The target is a HicA family toxin from a type II toxin-antitoxin system of Hymenobacter.

Target sequence: MSQRQKFLAQLLAARNASTLSFLTLCSLLRAMGFAERVRGSHHIYTKEGVEEIINLQPAPGGTVKPYQAKQVREILIRYQLTDHGQDDPES

Starting nanobody, numbered sequentially along the chain: QVQLVESGGGLVQAGGSLRLSCAASGIDFDDSFMAWYRQDPGKQRALVARIEDDDNIVYDDSVKGRFTISRDNAKNTVHLQMNSLKPEDTAVYYCNAYDLSHDEQYWGQGTQVTVSS

Backbone model:
Amino acid sequence: MSQRQKFLAQLLAARNASTLSFLTLCSLLRAMGFAERVRGSHHIYTKEGVEEIINLQPAPGGTVKPYQAKQVREILIRYQLTDHGQDDPES
Amino acid sequence: QVQLVESGGGLVQAGGSLRLSCAASGIDFDDSFMAWYRQDPGKQRALVARIEDDDNIVYDDSVKGRFTISRDNAKNTVHLQMNSLKPEDTAVYYCNAYDLSHDEQYWGQGTQVTVSS
């Protein structure tokens, strides 16, 4: 299981949200095809077919805020971006 | 209190034009993404056009060259000029605002656009 797959599993399981790496979550979203915009400390993510806009700010220590982890988890589930096929080497 | 008030929808013949307008209040308009979405029956809303706080614009491929989004920060309005309309453009169109300052997304009530053949 890749580092990305392990992080995704941890995010989806809602365990220890306060220990999730902010930069790793940003990297995950980019890998899933979200376009990133940076406005000050905000990292804003959009993706075609996803109606919600994801806006992340790091918590102290470079971790993900628990409520933002929940928001991202719910969006990934709603749009079926949690599928194992996300790591499929289709390139 | 946030309000998005849409206008300009209606019935038009194919090949015609409509101009949708959305007046926004209660948001930090200058620090907002403004957008138009459409919704077909039984489907999720889909982006038609977005104009970002820095005037970057994104269009759905099906409307490029026919639709133009614009914003007027002095009047807190966003517009969608819809040219060369086709029957498949028939849908409910929603004004959408994302206020970066408050991390909140808001929706208008929707306006019907009907394009007859």
């Amino acid at each position: 299981m890749s580092q990305r797959q392990k992080f995704l599993a941890q995010l989806l399981a809602a365990r220890n949200a306060s220990t999730l790496s902010f930069l790793t979550l940003c990297s995950l979203l980019r890998a899933m095809g979200f376009a990133e915009r940076v406005r000050g400390s905000h990292h804003i993510y959009t993706k075609e077919g996803v109606e919600e806009i994801i806006n992340l700010q790091p918590a102290p220590g470079g971790t993900v805020k628990p409520y933002q982890a929940k928001q991202v988890r719910e969006i990934l589930i709603r749009y079926q971006l949690t599928d194992h096929g996300q790591d499929d080497p289709e390139s | 209190q946030v309000q998005l008030v849409e206008s300009g929808g209606g019935l038009v013949q194919a090949g015609g034009s409509l101009r949708l307008s959305c007046a926004a209040s209660g948001i930090d308009f200058d620090d907002s993404f403004m957008a138009w979405y459409r919704q077909d029956p039984g489907k999720q809303r889909a982006l038609v056009a977005r104009i970002e706080d820095d005037d970057n614009i994104v269009y759905d491929d099906s409307v490029k060259g026919r639709f133009t989004i614009s914003r007027d920060n002095a009047k807190n309005t966003v517009h969608l000029q819809m040219n060369s309309l086709k029957p498949e453009d028939t849908a409910v169109y929603y004004c959408n605002a994302y206020d970066l300052s408050h991390d909140e997304q808001y929706w208008g009530q929707g306006t019907q656009v009907t394009v007859s053949s």

All structures and binding outcomes here are computed predictions, and none has been measured.

## Step 1: F33D, E52T, Q105H

Q: What do F33D in CDR1, E52T in CDR2 and Q105H in CDR3 do to the starting nanobody?

A: Predicted binding is improved, and this design becomes the baseline. F33 lay against target I44, whereas D33 forms a salt bridge with target R37. T52 still touches that arginine but gives up the bridge E52 made. H105 loses a hydrogen bond to the target's E51 backbone, and binder R50 gains one as the pose shifts. R50 also moves away from target R37, which may relieve repulsion. No single mutation can be credited.

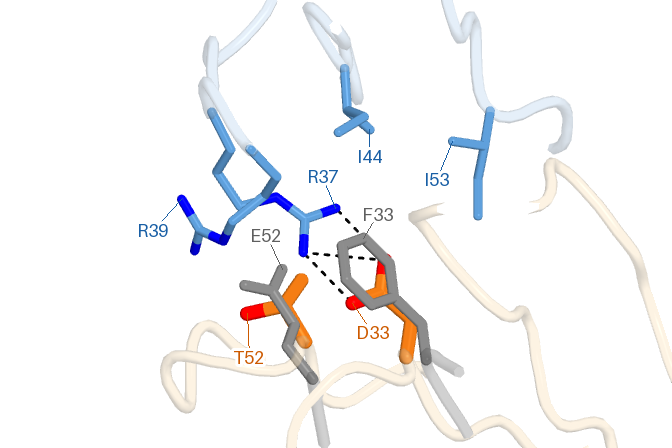
F33D and E52T near target R37, R39, I44 and I53, with old side chains gray, new ones orange and target residues blue. Dashes in these pictures mark polar contacts in a single prediction; only those that persist from model to model count as bonds in the text.

## Step 2: V58I, Y59F, L100R

Q: How does the baseline respond to V58I and Y59F in CDR2, with L100R in CDR3?

A: The variant is far less likely to bind, by the model, and is dropped. It has no reliable pose, so only the old contacts offer clues. V58 and, faintly, Y59 touched target E48, while L100 rested on target R37 and I44. An arginine at 100 could repel R37.

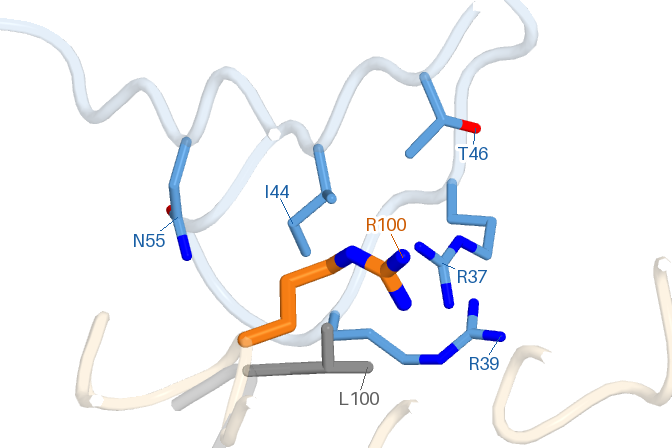
L100R laid onto the earlier pose, with target R37, R39, I44, T46 and N55.

## Step 3: V58Y

Q: What happens with V58Y alone?

A: The nanobody is predicted to bind more tightly, and Y58 joins the baseline. Valine reached only target E48. Tyrosine lies along target T46, K47 and E48 and hydrogen-bonds to T46. Its broad ring and polar tip seem well suited to this end of the strand.

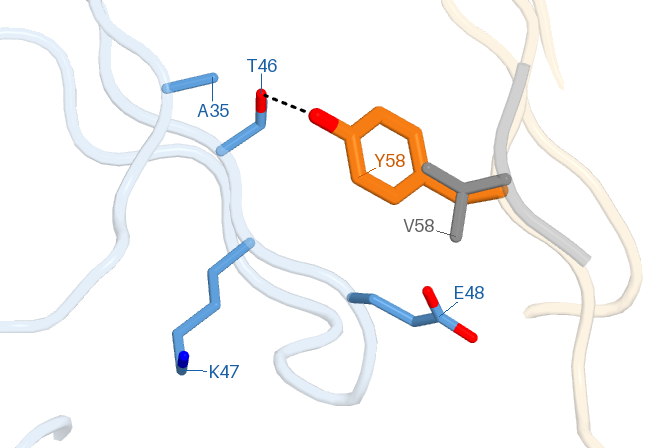
V58Y beside target A35, T46, K47 and E48.

## Step 4: D31Q, T52F, S101G

Q: What comes of D31Q, T52F and S101G, one in each CDR?

A: Predicted binding is sharply reduced, so the baseline stays. Q31 only grazes target R39, and G101 keeps the backbone hydrogen bond to target H42. F52 extends beyond target R37 to T46, while binder Y58 loses its hold on T46. The new ring may be crowding out the tyrosine.

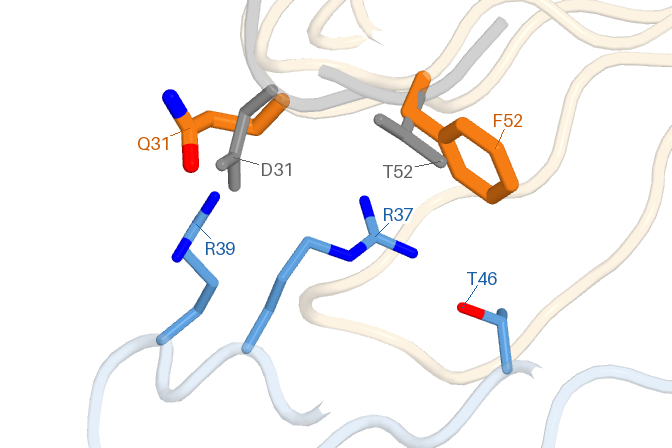
T52F and D31Q with target R37, R39 and T46.

## Step 5: T52I, D53Y, D54S

Q: How does CDR2 take T52I, D53Y and D54S?

A: The predicted effect is strongly negative, and the mutations are discarded. D53 formed salt bridges with target R37 and R39, and D54 touched R37; neither replacement makes a steady contact. I52 trades target R37 for T46. Binder D31 picks up a bridge to target R39, but this apparently cannot replace the pairing of D53 with both arginines.

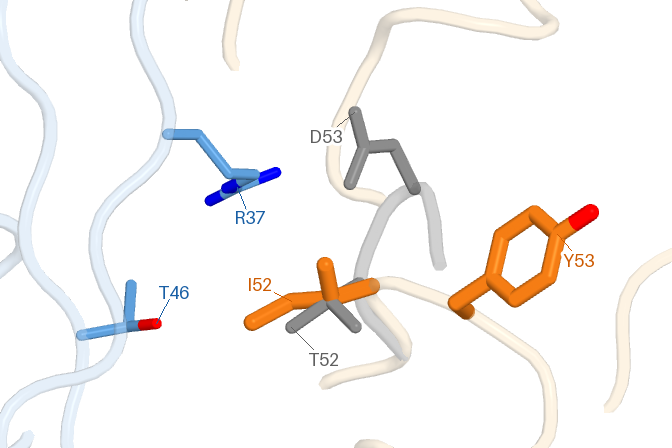
D53Y and T52I with target R37 and T46, the old binder laid onto the new pose.

## Step 6: R50K, Y58F, D103E

Q: What follows from R50K and Y58F in CDR2, plus D103E in CDR3?

A: The design is predicted to bind much more weakly and is set aside. The model cannot place it confidently. R50 hydrogen-bonded to the target's E51 backbone and touched I53, while D103 touched target N55. Lysine may not reproduce arginine's geometry, and F58 lacks the hydroxyl for bonding to target T46.

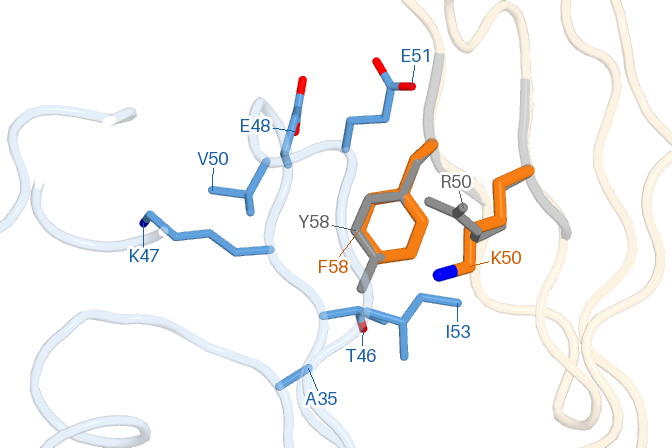
Y58F and R50K laid onto the earlier pose, with target A35, T46, K47, E48, V50, E51 and I53.

## Step 7: D33E, R50L, T52M

Q: Where do D33E, R50L and T52M leave the design?

A: It is much less likely to bind, by the model, and the baseline holds. No dependable pose emerges. Leucine cannot make the side-chain hydrogen bond from R50 to the target's E51 backbone. Longer residues at 33 and 52 might also fit poorly around target R37, which both originals contacted.

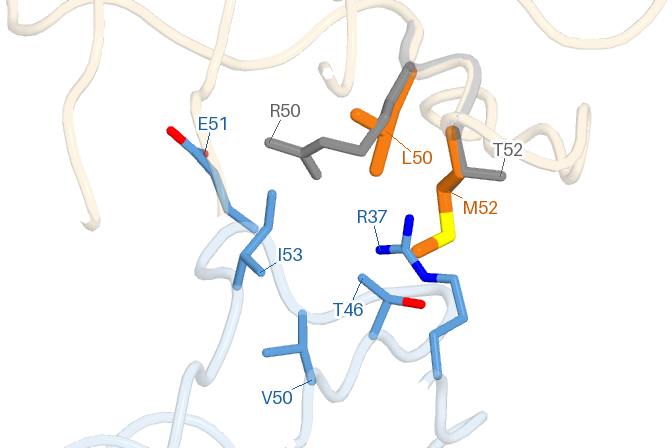
T52M and R50L laid onto the earlier pose, with target R37, T46, V50, E51 and I53.

## Step 8: D33Y, N56G, D103T

Q: What is the effect of D33Y and D103T, with N56G in CDR2?

A: Predicted binding is greatly reduced, and none is kept. Y33 rests against target R37 and T46 but cannot form aspartate's salt bridge. Position 56 makes no steady contact either way. T103 adds contacts with target H42 and I44, and binder D54 bridges to R37, yet binder L100 loses its backbone bond to target N55. The added contacts seem not to offset these losses.

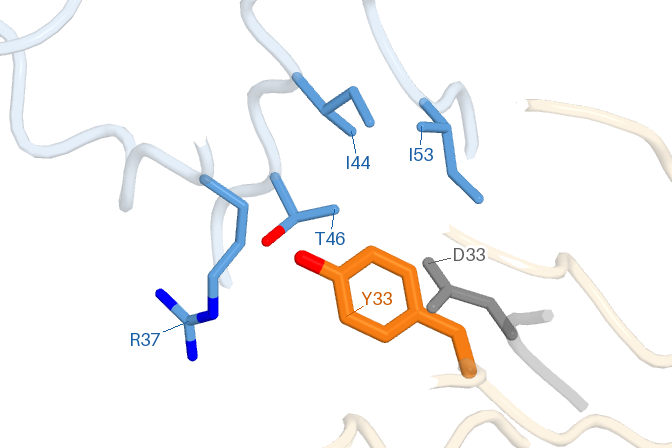
D33Y among target R37, I44, T46 and I53.

## Step 9: T52I, Y58P, Y98I

Q: How do T52I and Y58P fare alongside Y98I in CDR3?

A: The model predicts far weaker binding, so the baseline is retained. The pose is uncertain. T52 touched target R37, Y58 hydrogen-bonded to target T46, and Y98 lay on target I53 while bonding to N55. Neither proline nor isoleucine can supply those side-chain bonds, a plausible cause.

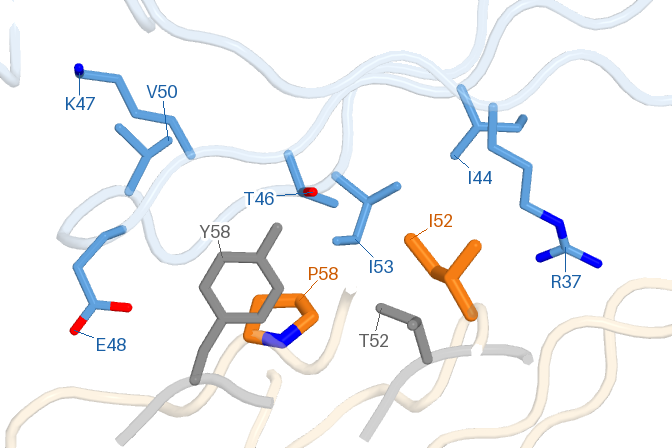
Y58P and T52I with target R37, I44, T46, K47, E48, V50 and I53.

## Step 10: T52L, D53N, L100F

Q: What results from T52L, D53N and L100F?

A: The predicted effect is negative, and the baseline stands. L52 still touches target R37, and F100 adds target R37 and R39 to leucine's contacts. Neutral N53 hydrogen-bonds to R37 in place of salt bridges to both arginines. That lost charge may be the cost, even though binder D31 now pairs with target R39.

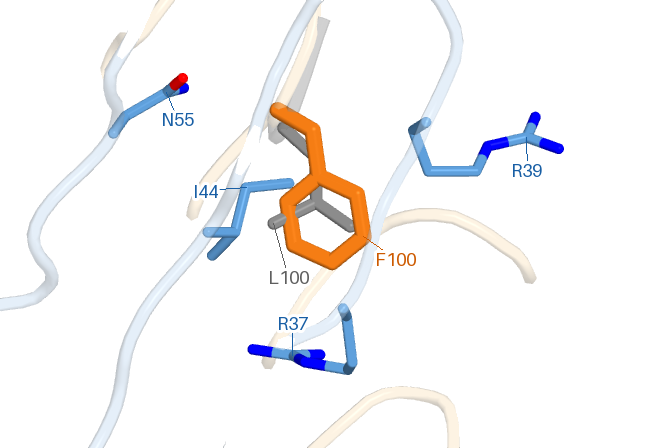
L100F with target R37, R39, I44 and N55.

## Step 11: D33R

Q: What does D33R do on its own?

A: It makes the nanobody far less likely to bind, by the model, so D33 stays. The salt bridge from 33 to target R37 disappears, and R33 lies against target I53. The pose shifts, separating binder T52 from target R37 and binder Y58 from target T46. Position 33 appears to need a charge opposite to the arginine's.

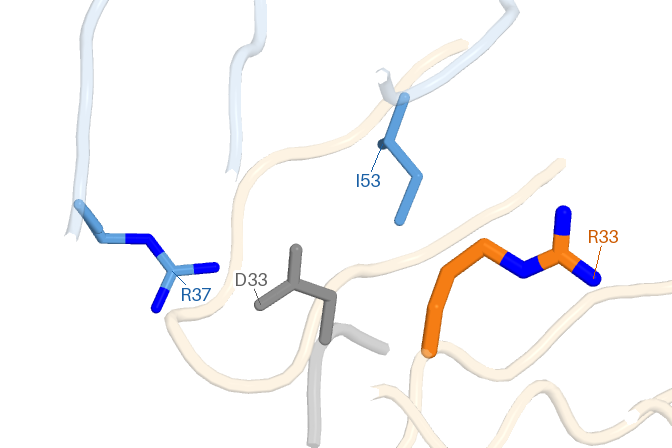
D33R with target R37 and I53.

## Step 12: Y58F, Y98Q, S101V

Q: What happens when Y58F accompanies Y98Q and S101V?

A: Predicted binding is heavily reduced, and the variant is dropped. The model settles on no clear pose. Both tyrosine hydroxyls, which bonded to target T46 and N55, are gone and may be missed. S101 bonded to target H42 through its backbone, so valine's role is unclear.

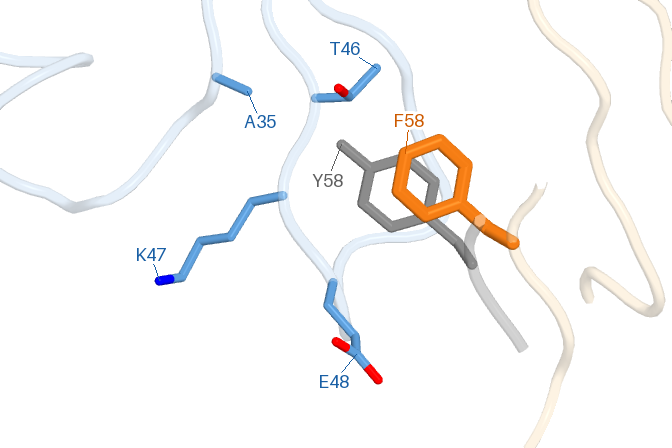
Y58F beside target A35, T46, K47 and E48.

## Step 13: T52S, D53R, N56G

Q: How does the design respond to T52S, D53R and N56G, all in CDR2?

A: It is predicted to bind far more weakly, leaving the baseline in place. No trustworthy pose is found. T52 touched target R37, and N56 had no steady partner. D53R is the likeliest cause, since it puts a positive charge where aspartate paired with target R37 and R39.

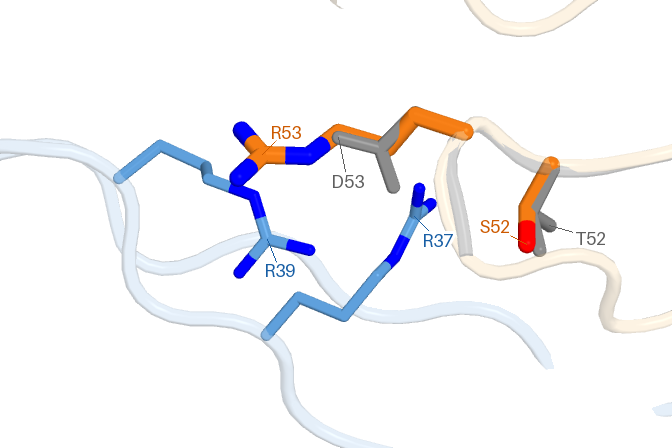
D53R and T52S laid onto the earlier pose, with target R37 and R39.

## Step 14: D103N

Q: What does the single mutation D103N do?

A: Predicted binding is essentially unchanged, and the baseline keeps D103. Asparagine touches target N55 just as aspartate did. With a neutral partner, the charge at this position seems to matter little.

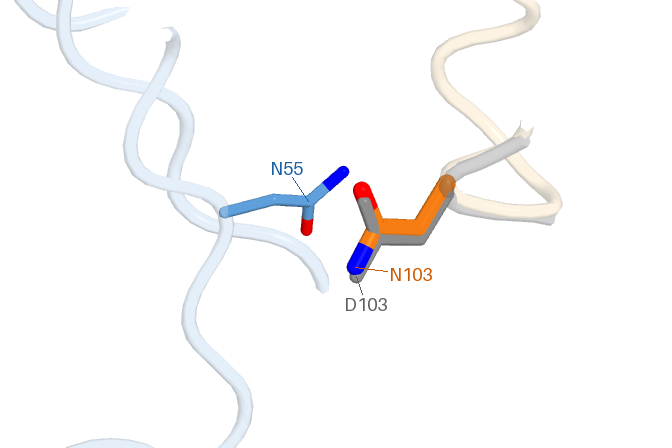
D103N next to target N55.

## Step 15: Y98N

Q: What about Y98N by itself?

A: The predicted effect is large and negative, so Y98 remains. Tyrosine lay against target I53 and hydrogen-bonded to N55. Asparagine only brushes I53 and loses the bond. Although polar, it is probably too short to do either job.

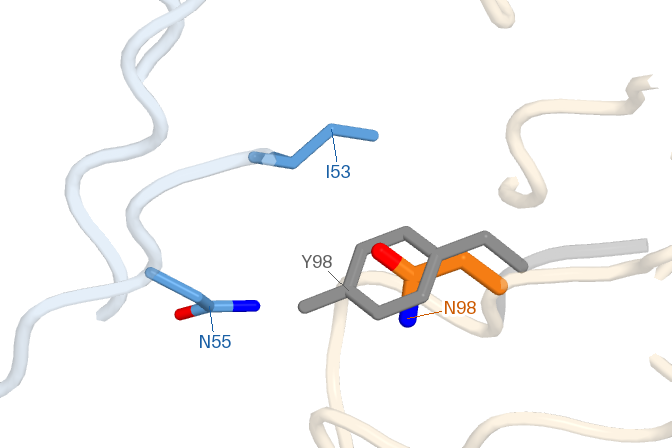
Y98N with target I53 and N55.

## Step 16: T52L, L100A, S101I

Q: What do T52L, L100A and S101I do together?

A: By the model, the result is much less likely to bind, and it is discarded. Its placement is unreliable. Alanine would cover less of target I44 than L100 did. Bulkier residues at 52 and 101 might also disturb the contacts with target R37 and H42.

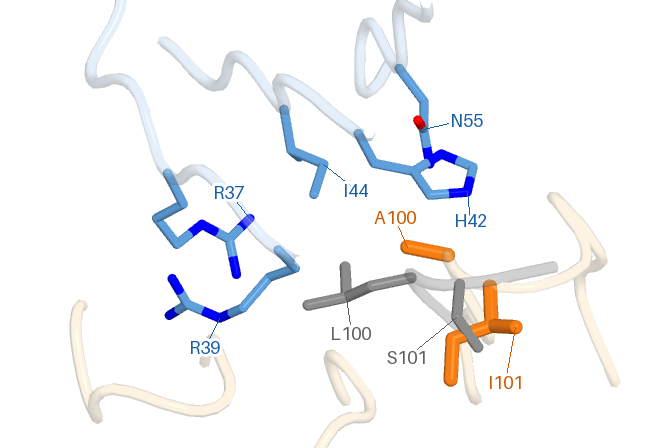
L100A and S101I laid onto the earlier pose, with target R37, R39, H42, I44 and N55.

## Step 17: Y98F

Q: How does Y98F compare with the baseline?

A: Predicted binding is greatly reduced, and tyrosine is kept. F98 still rests on target I53, but the hydrogen bond to target N55 is gone. Only the hydroxyl differs, which strongly suggests that this bond matters and that the ring alone is insufficient.

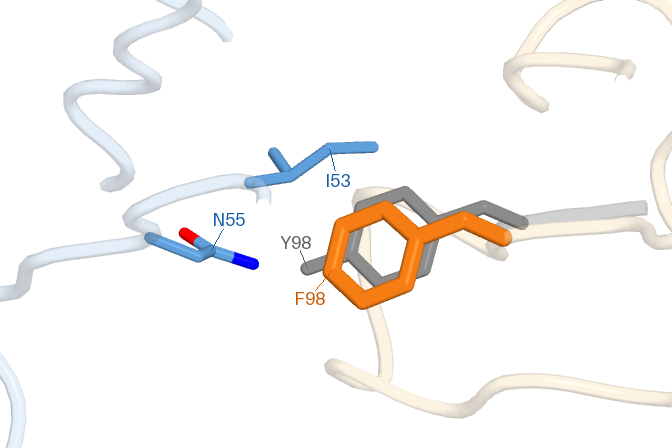
Y98F with target I53 and N55.

## Step 18: D33E, Y58H, L100H

Q: What comes of D33E, Y58H and L100H?

A: Much weaker binding is predicted, and the baseline carries on. With no confident placement, the causes are conjecture. E33 may be too long for the bridge to target R37, H58 too short to reach target T46, and H100 too polar for target I44.

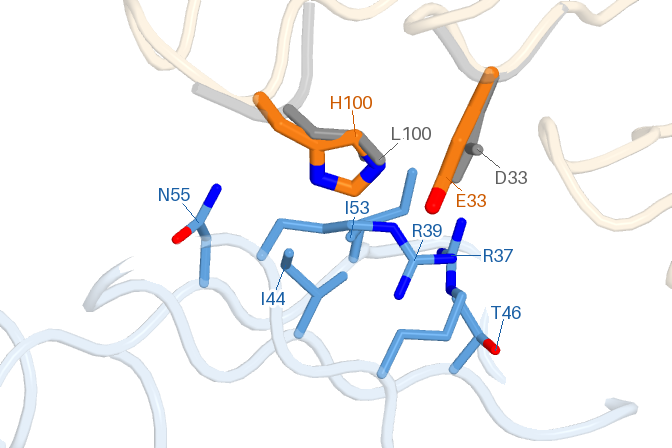
L100H and D33E laid onto the earlier pose, with target R37, R39, I44, T46, I53 and N55.

## Step 19: D31E, D54G, L100I

Q: What is the effect of D31E, D54G and L100I?

A: The predicted effect is positive, and all three enter the baseline. I100 keeps leucine's contact with target I44 and backbone bond to N55, and adds target R39 and H42. E31, where aspartate had no steady partner, grazes target R39. G54 only skims both target arginines, and binder D103 leaves target N55. Branched isoleucine may fit the strands better, but its contribution is not isolated.

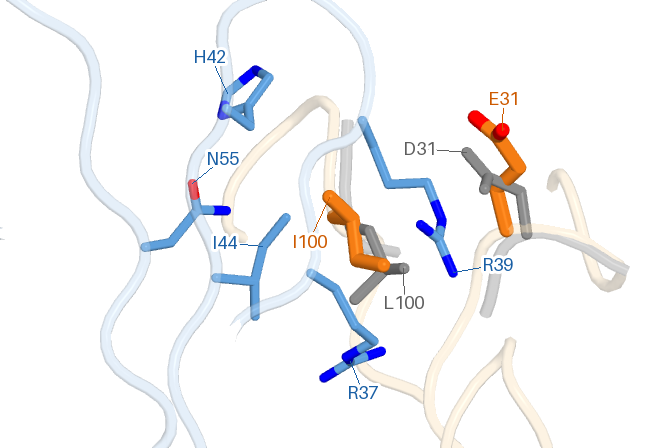
L100I and D31E with target R37, R39, H42, I44 and N55.

## The resulting design

The best design comes from step 19 and carries D31E, F33D, E52T, D54G, V58Y, L100I and Q105H. It has a confidently modelled interface and is predicted to bind far more tightly than the starting nanobody.

Final sequence: QVQLVESGGGLVQAGGSLRLSCAASGIDFDESDMAWYRQDPGKQRALVARITDGDNIYYDDSVKGRFTISRDNAKNTVHLQMNSLKPEDTAVYYCNAYDISHDEHYWGQGTQVTVSS

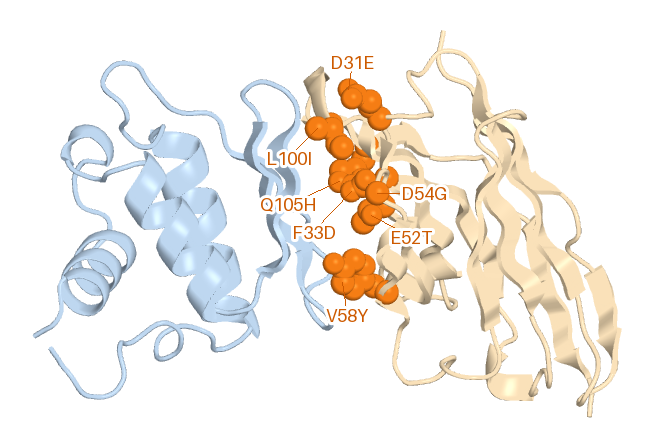
The final complex, with the target pale blue, the binder pale orange and side chains that differ from the start as orange spheres.

## What this target wants

The predictions favor aspartates at binder 33 and 53, facing target R37 and, for 53, R39 too. They also favor two tyrosines: Y58 along target T46 to E48, and Y98 against target I53 with its hydroxyl bonded to N55. Single mutations support D33, Y58 and Y98 most directly.

Combined mutations give weaker support for a small threonine at 52, a branched hydrophobic residue at 100 over target I44, and arginine at 50 bonded to the target's E51 backbone. In the final model, the backbones of binder 100 and 101 bond to target N55 and H42, while framework L47 and K64 engage target E51 and E48. Binder 103 tolerates losing its charge, and 54 appears not to need one.

The predictions argue against positive charges facing the target's arginines, bulky residues at 52, and removing either tyrosine's hydroxyl, above all at 98.